# Reading a nanobody interface on a bacterial dehydratase

The target is (3R)-hydroxymyristoyl-[acyl carrier protein] dehydratase from Flavobacteriaceae, an enzyme of fatty acid synthesis.

Target sequence: MILEGFYEVSNTAVAGDTAVTTLKINKDHKIYKGHFPGRPVTPGVVLMQLFKEEAERIFNKKLQLVRADNVKFTTVFDPTLDNELILDSNLTKAGEFIKLKGIAKTKSFIVLKINSLYKVC

Starting nanobody, 125 residues: EVQLVESGGGLVQAGGSLRLFCAASGFTFSDARLAWLRQAPGKRREWVAYITLRGDAQYADSVRDRFTISRDNAKNTVSLQMNSLKPEDTAIYFCAAANGRVAFDANDLGDYDHWGQGTQVTVSS

Folding the sequences together gives this model.
Amino acid sequence: MILEGFYEVSNTAVAGDTAVTTLKINKDHKIYKGHFPGRPVTPGVVLMQLFKEEAERIFNKKLQLVRADNVKFTTVFDPTLDNELILDSNLTKAGEFIKLKGIAKTKSFIVLKINSLYKVC
Amino acid sequence: EVQLVESGGGLVQAGGSLRLFCAASGFTFSDARLAWLRQAPGKRREWVAYITLRGDAQYADSVRDRFTISRDNAKNTVSLQMNSLKPEDTAIYFCAAANGRVAFDANDLGDYDHWGQGTQVTVSS
């Protein structure tokens, strides 16, 4: 899998109806090879995959991405500066569908906002 | 003591409108998901709409574009505006709340922590 060895889950906490998951990102992962020398860029599809895997963990279900709406990249995530990435996820399942509203951020800034729709496989 | 008290039910002609209200007490309203569910005679209880802590709403396909759920955290109320009512909307409508849950499934009645007693909505032809 493309994300094998990419991250580890350090902690998941609950704030109201929001899951707050801290990931430690492997700055030496093959995904970062071939980017600008000295400044790795995390691809948008990788960031979107992190949220899918978060939803799979929370619901203990295999999911398929149906669509992603309102995807907004605000700041580049550079794991060499700080390897912690925080996912704030609000999730609701209804029938075979799961809606996710998510924010990926560092301690300092927001990286990505996303609304995703998944289907239980 | 937790209470959810529904009001606004009644008899209405097909094509008409009705607004349901639910007054909540005894829990931290702003920390709960709120929902409306309904039960028609001889049928199982089904979700109609829910609204998250942040005000994001979702609807069952059968009521999409006709019903609107809203919450007022200052008044501890959740409401359901029902437009273009059909005879198949006839049911007892229940207000429900779910606290502190990340893995929430609107179709799982066990995911709701608190229930009202229900209010009857009858839509005549």

The target site spans strand residues V14, T18, A19, N90 to A94, K99 and K101, loop residues G16, D17 and G95, and helix residues I58 and F59. Numbering runs sequentially along each chain, without an antibody scheme. All structures and binding effects here are predicted, not measured.

Each mutant is compared with its parent, the best design so far.

## CDR3 along the target's strands

Take A to Q at binder position 106: what happens?

Result: Computed binding goes down. A106 makes a backbone-to-backbone hydrogen bond with target K93, while the mutant has no reliable pose. A long polar side chain may fit poorly beside that pairing.

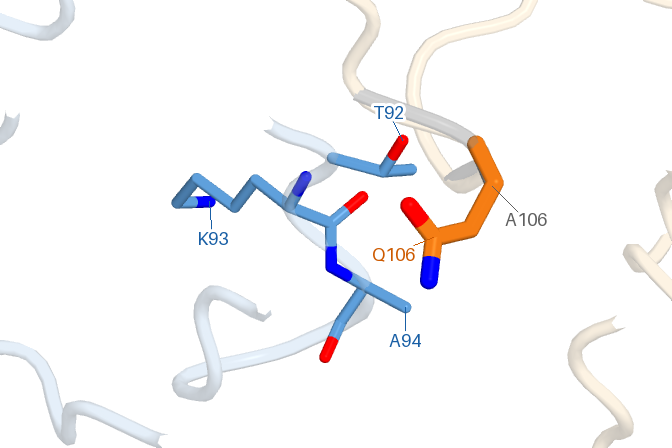
A (gray) to Q (orange) at position 106, overlaid on the parent's pose, with target T92, K93 and A94 in blue. The close-ups each come from a single predicted structure, whose polar contacts are dashed; the text counts only contacts that most of the models share.

What about D to G at position 105?

Result: The mutant scores below the parent. D105 rests against target K93 and forms a salt bridge with it. Glycine removes the charge and loosens the backbone, either of which could explain why its docking is uncertain.

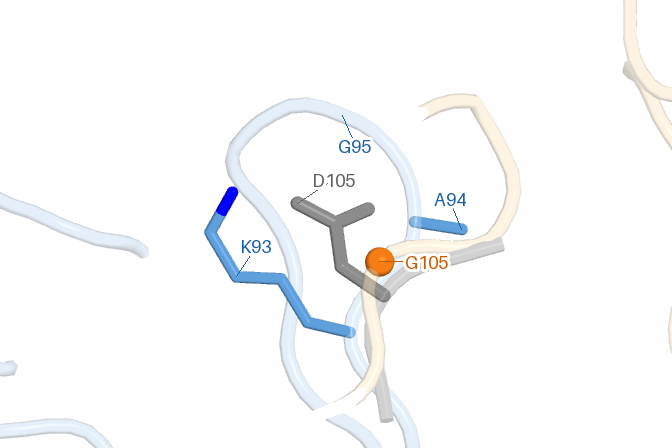
D to G at position 105, overlaid on the parent's pose, with target K93, A94 and G95.

How does V to T at position 102 fare?

Result: The modelled interaction gets weaker. V102 nestles among target V14, A19 and I58, but the mutant cannot be placed with confidence. Threonine has nearly valine's shape, so its hydroxyl probably suits this nonpolar patch poorly.

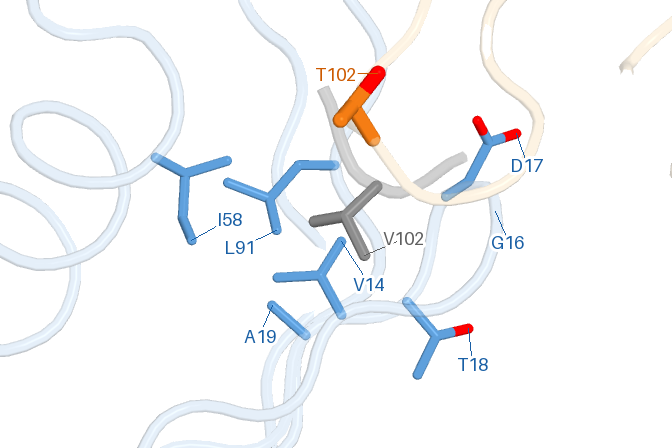
V to T at position 102, with target V14, A19 and I58.

And F to T at position 104?

Result: Computed binding goes down. F104 lies against target T92 and pairs its backbone with target K93. No dependable pose emerges with threonine, suggesting that the ring helps support the loop.

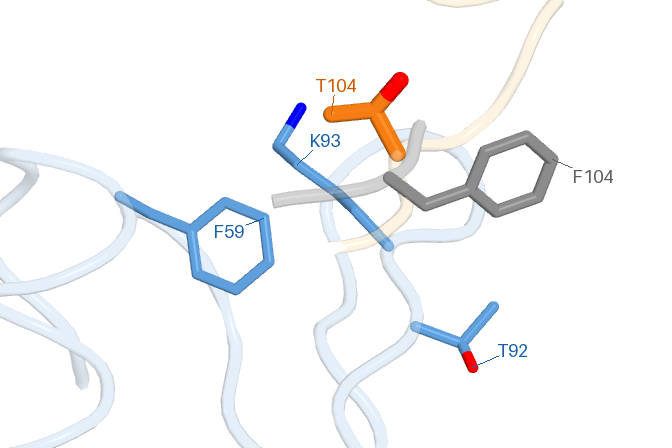
F to T at position 104, with target F59, T92 and K93.

## Charged positions in CDR2 and CDR3

What follows from D to V at position 56, in CDR2?

Result: This mutant scores below the parent. D56 forms a salt bridge with target K101. Valine has no charge to offer that lysine, and the mutant's placement is unresolved.

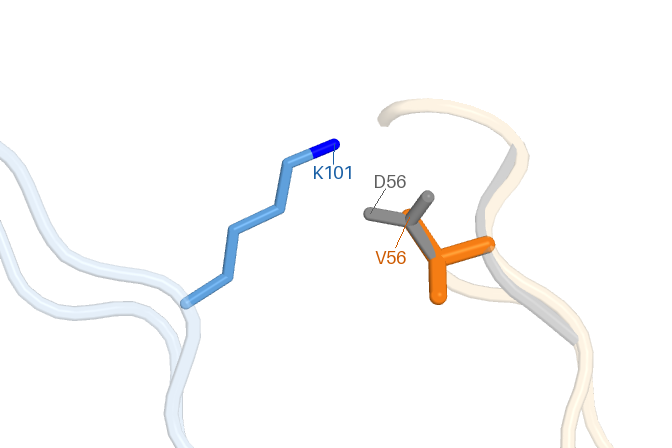
D to V at position 56, overlaid on the parent's pose, with target K101.

What would you expect from D to Q at position 56?

Result: The modelled interaction again gets weaker. Glutamine is polar but cannot replace the salt bridge to target K101, and no trustworthy pose results. Both replacements point to a role for negative charge in this parent.

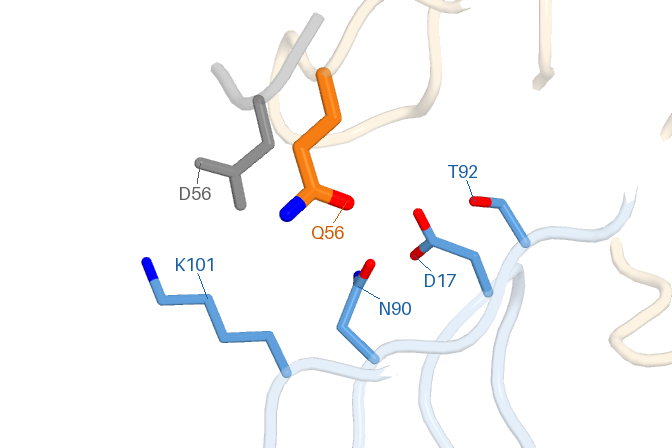
D to Q at position 56, with target N90, T92 and K101.

Back in CDR3, what does R to Y at position 101 do?

Result: Computed binding goes down. The binder's R101 only grazes target G16 and D17, yet the mutant lacks a reliable pose. Such light contacts do not explain the loss.

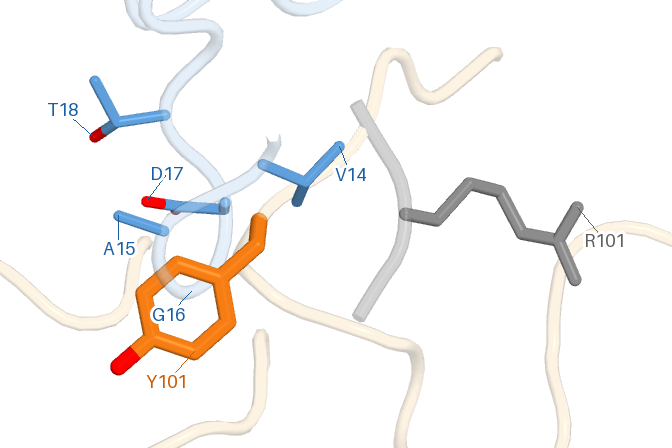
R to Y at position 101, overlaid on the parent's pose, with target G16 and D17.

## CDR2 and the nonpolar part of CDR3

Consider T to N at position 52, in CDR2: which way does it go?

Result: The mutant scores above the parent and takes its place. Both residues merely brush target D17 and N90. Elsewhere, binder A103 gains contact with target I58, and binder D56 loses its salt bridge to target K101. The contacts offer no clear cause for the gain.

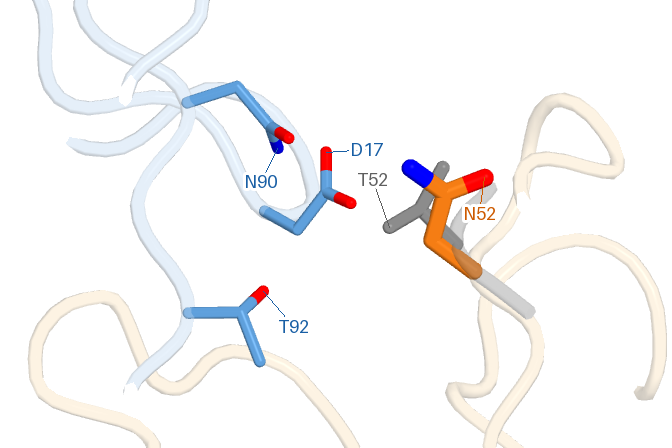
T to N at position 52, with target D17, N90 and T92.

How about R to H at position 54?

Result: Computed binding goes down sharply. In this parent, R54 forms a salt bridge with target D17 and a hydrogen bond with target N90. Histidine, shorter and mostly neutral, probably cannot do the same, though its pose is uncertain.

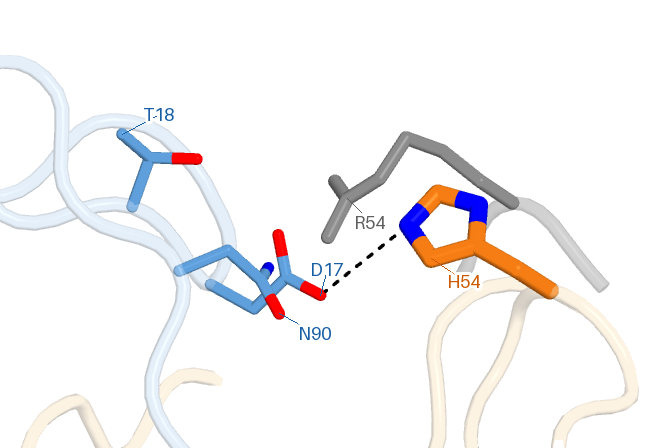
R to H at position 54, with target D17, T18 and N90.

What comes of A to I at position 103?

Result: The modelled interaction gets much weaker. A103 sits against target I58 and F59, whereas the mutant finds no convincing fit. Isoleucine matches their nonpolar character, so bulk is the likelier problem.

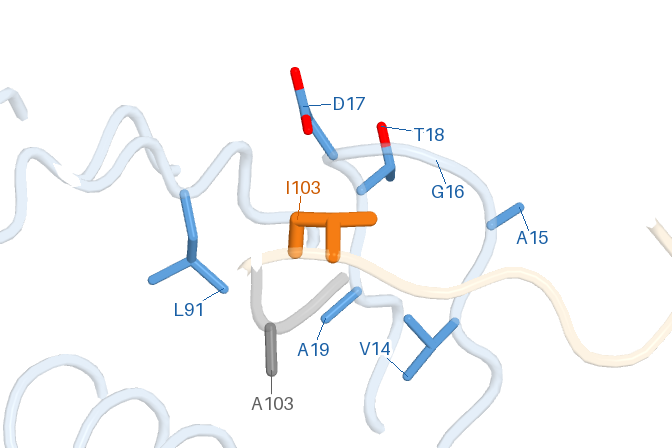
A to I at position 103, with target V14, A19 and L91.

Where does V to R at position 102 land?

Result: It scores below the parent. Valine's contacts with target V14, A19 and I58 give way to an arginine with no consistent partner. The binder shifts, and its R54 trades a salt bridge with target D17 for one with target D88. As with threonine, the patch seems to disfavor polarity.

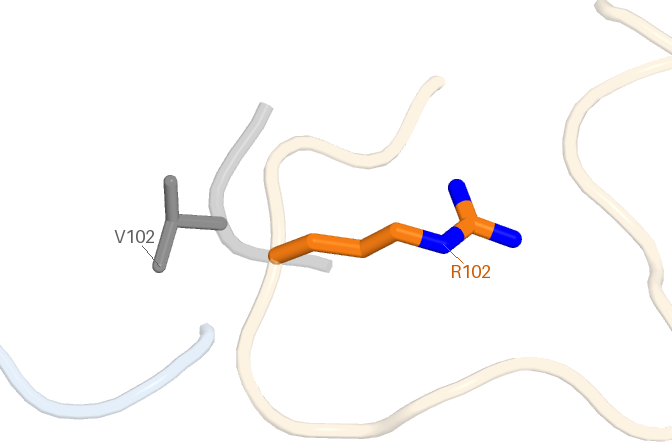
V to R at position 102, with the parent overlaid on the mutant's pose and no target residue near enough to draw.

And what of A to E at position 103?

Result: Computed binding goes down steeply. Glutamate would bring both bulk and charge to where alanine meets target I58 and F59, which may be why no credible pose appears.

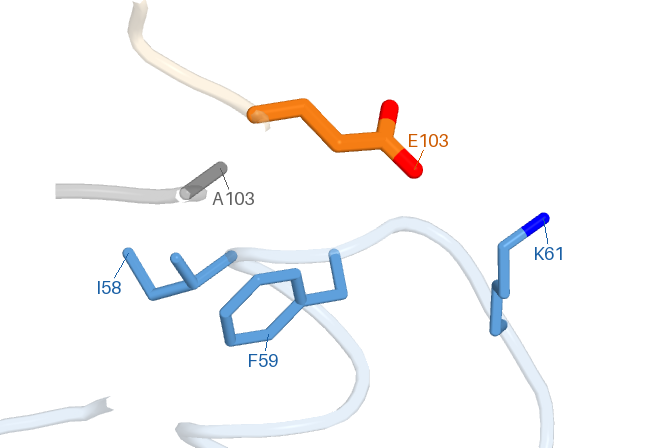
A to E at position 103, with target I58, F59 and K61.

What happens with L to S at position 53?

Result: The modelled interaction gets much stronger, and this mutant becomes the parent. L53 leans on target D17, whereas S53 hydrogen-bonds to it through both backbone and side chain. A small hydroxyl plausibly suits aspartate better than leucine does. Binder R54 loses its salt bridge to D17, but in CDR1, D31 now meets target G16, and R33 gains hydrogen bonds to the target backbone at D17 and L91.

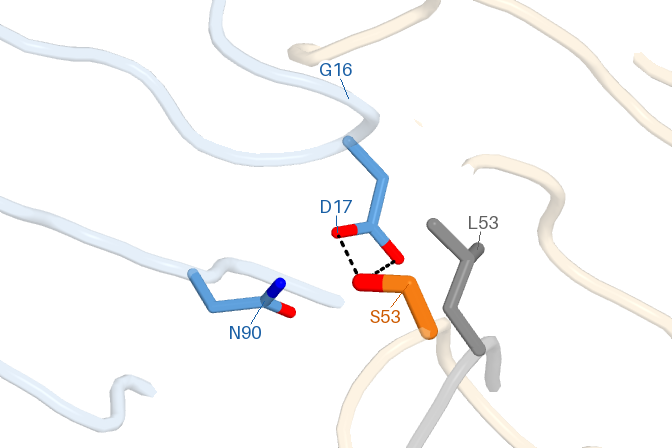
L to S at position 53, with target G16, D17 and N90.

## The target's stretch from T92 to G95

How does A to V at position 106 compare?

Result: Computed binding goes up sharply, and the change is carried forward. V106 keeps the backbone hydrogen bond with target K93 and adds contact with target A94, although binder Q58 and F104 stop resting on target T92. Unlike glutamine, compact, nonpolar valine appears to fill the space without disturbing the pairing.

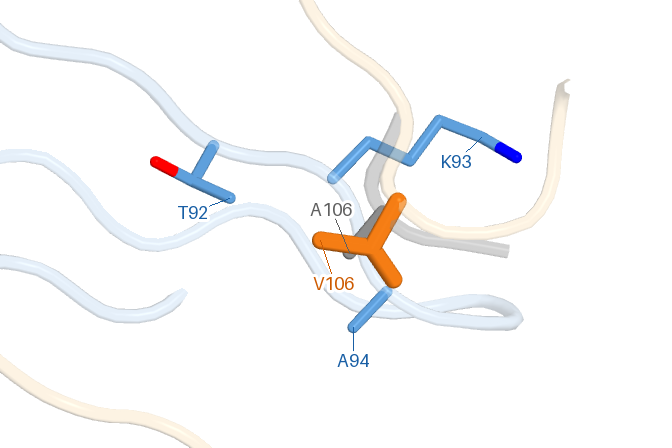
A to V at position 106, with target T92, K93 and A94.

Next door, what does N to T at position 107 do?

Result: The mutant scores far below the parent. N107 skims target A94 and G95, while T107 presses against both and hydrogen-bonds to the G95 backbone. Meanwhile, binder D31 loses target G16, and binder R33 rearranges around target G16 and D17. That disturbance in CDR1 may outweigh the local gains.

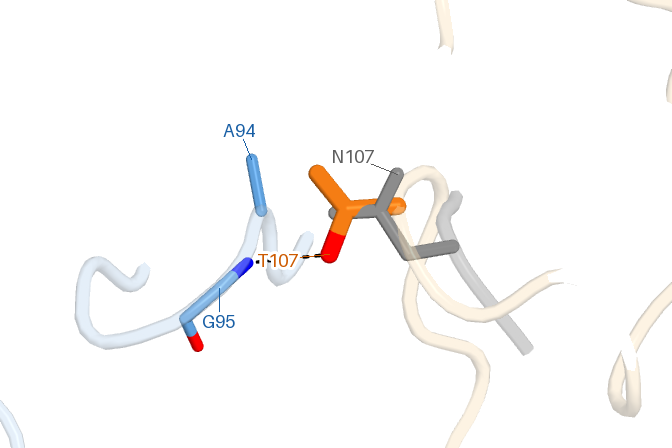
N to T at position 107, with target A94 and G95.

What is your guess for Y to F at position 50?

Result: Computed binding is about level, so the parent stays. Both rings lie against target T92, but only tyrosine hydrogen-bonds to it. Binder R33 also loses its bond to T92, while binder V102 gains contact with target I58. The hydroxyl appears dispensable.

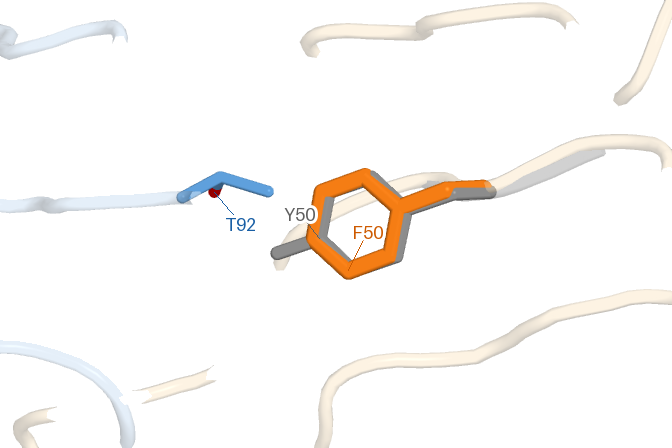
Y to F at position 50, with target T92.

## The helix patch and CDR1

What follows from A to W at position 103?

Result: The modelled interaction gets much weaker. Tryptophan still touches target I58 and F59, but neighboring binder V102 loses target V14 and A19. The ring seems to push its neighbor away, consistent with the size limit suggested by isoleucine and glutamate.

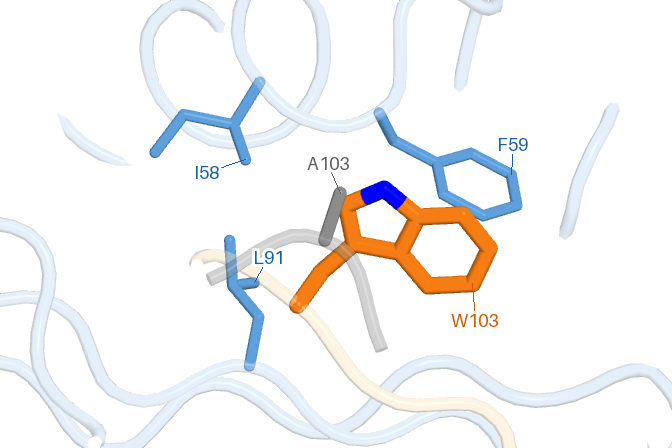
A to W at position 103, with target I58, F59 and L91.

In CDR1, how does R to W at position 33 fare?

Result: It scores far below the parent. R33 lies against target D17 and hydrogen-bonds to target T92 and the backbone of D17 and L91. A rigid tryptophan probably cannot reproduce that network, and the mutant has no dependable pose.

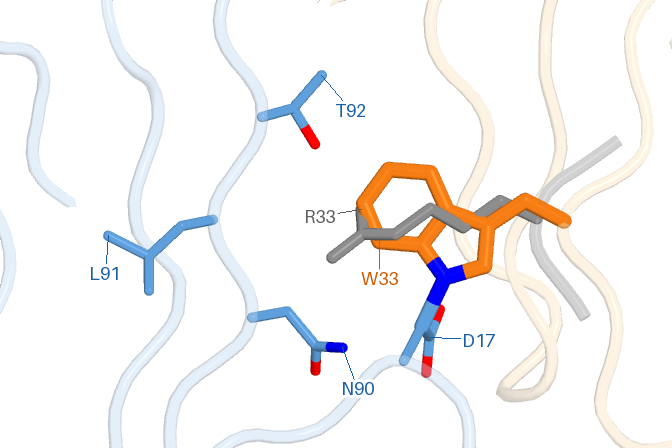
R to W at position 33, with target D17, L91 and T92.

## The whole interface

The best design combines T to N at position 52, L to S at position 53 and A to V at position 106. Its computed binding is far above the starting design's, and its interface is predicted with confidence.

Final sequence: EVQLVESGGGLVQAGGSLRLFCAASGFTFSDARLAWLRQAPGKRREWVAYINSRGDAQYADSVRDRFTISRDNAKNTVSLQMNSLKPEDTAIYFCAAANGRVAFDVNDLGDYDHWGQGTQVTVSS

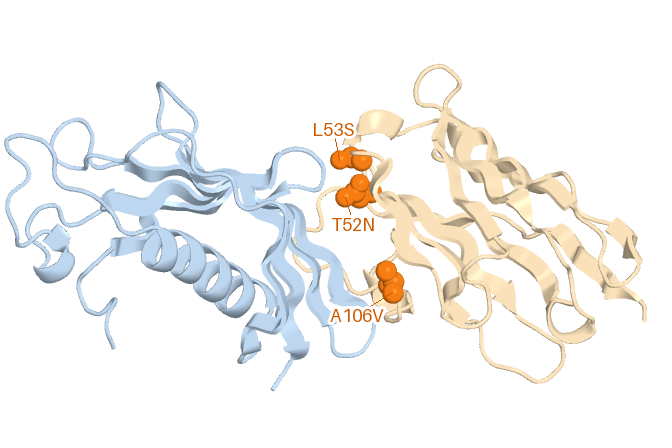
The final complex, with the target pale blue, the binder pale orange and the changed side chains as orange spheres.

So what does this target want? Around its D17 and N90 to T92, the predictions favor hydrogen-bonding side chains: the binder's R33, N52 and S53, along with R54, which ends up bonded to target T18. Either tyrosine or phenylalanine serves at binder position 50. Opposite target K101 and K93, they favor aspartates at binder positions 56 and 105.

In CDR3, they favor closely sized nonpolar residues: V102 against target V14 and A19, little A103 against target I58 and F59, and V106 against target A94. Binder F104 and V106 also hold the backbone pairing with target K93.

The predictions argue against polarity at binder position 102, bulk at 103, a long polar side chain at 106, and removing either aspartate. They also favor keeping binder F104, R101 and N107, the last a reminder that added local contact need not strengthen the modelled interaction.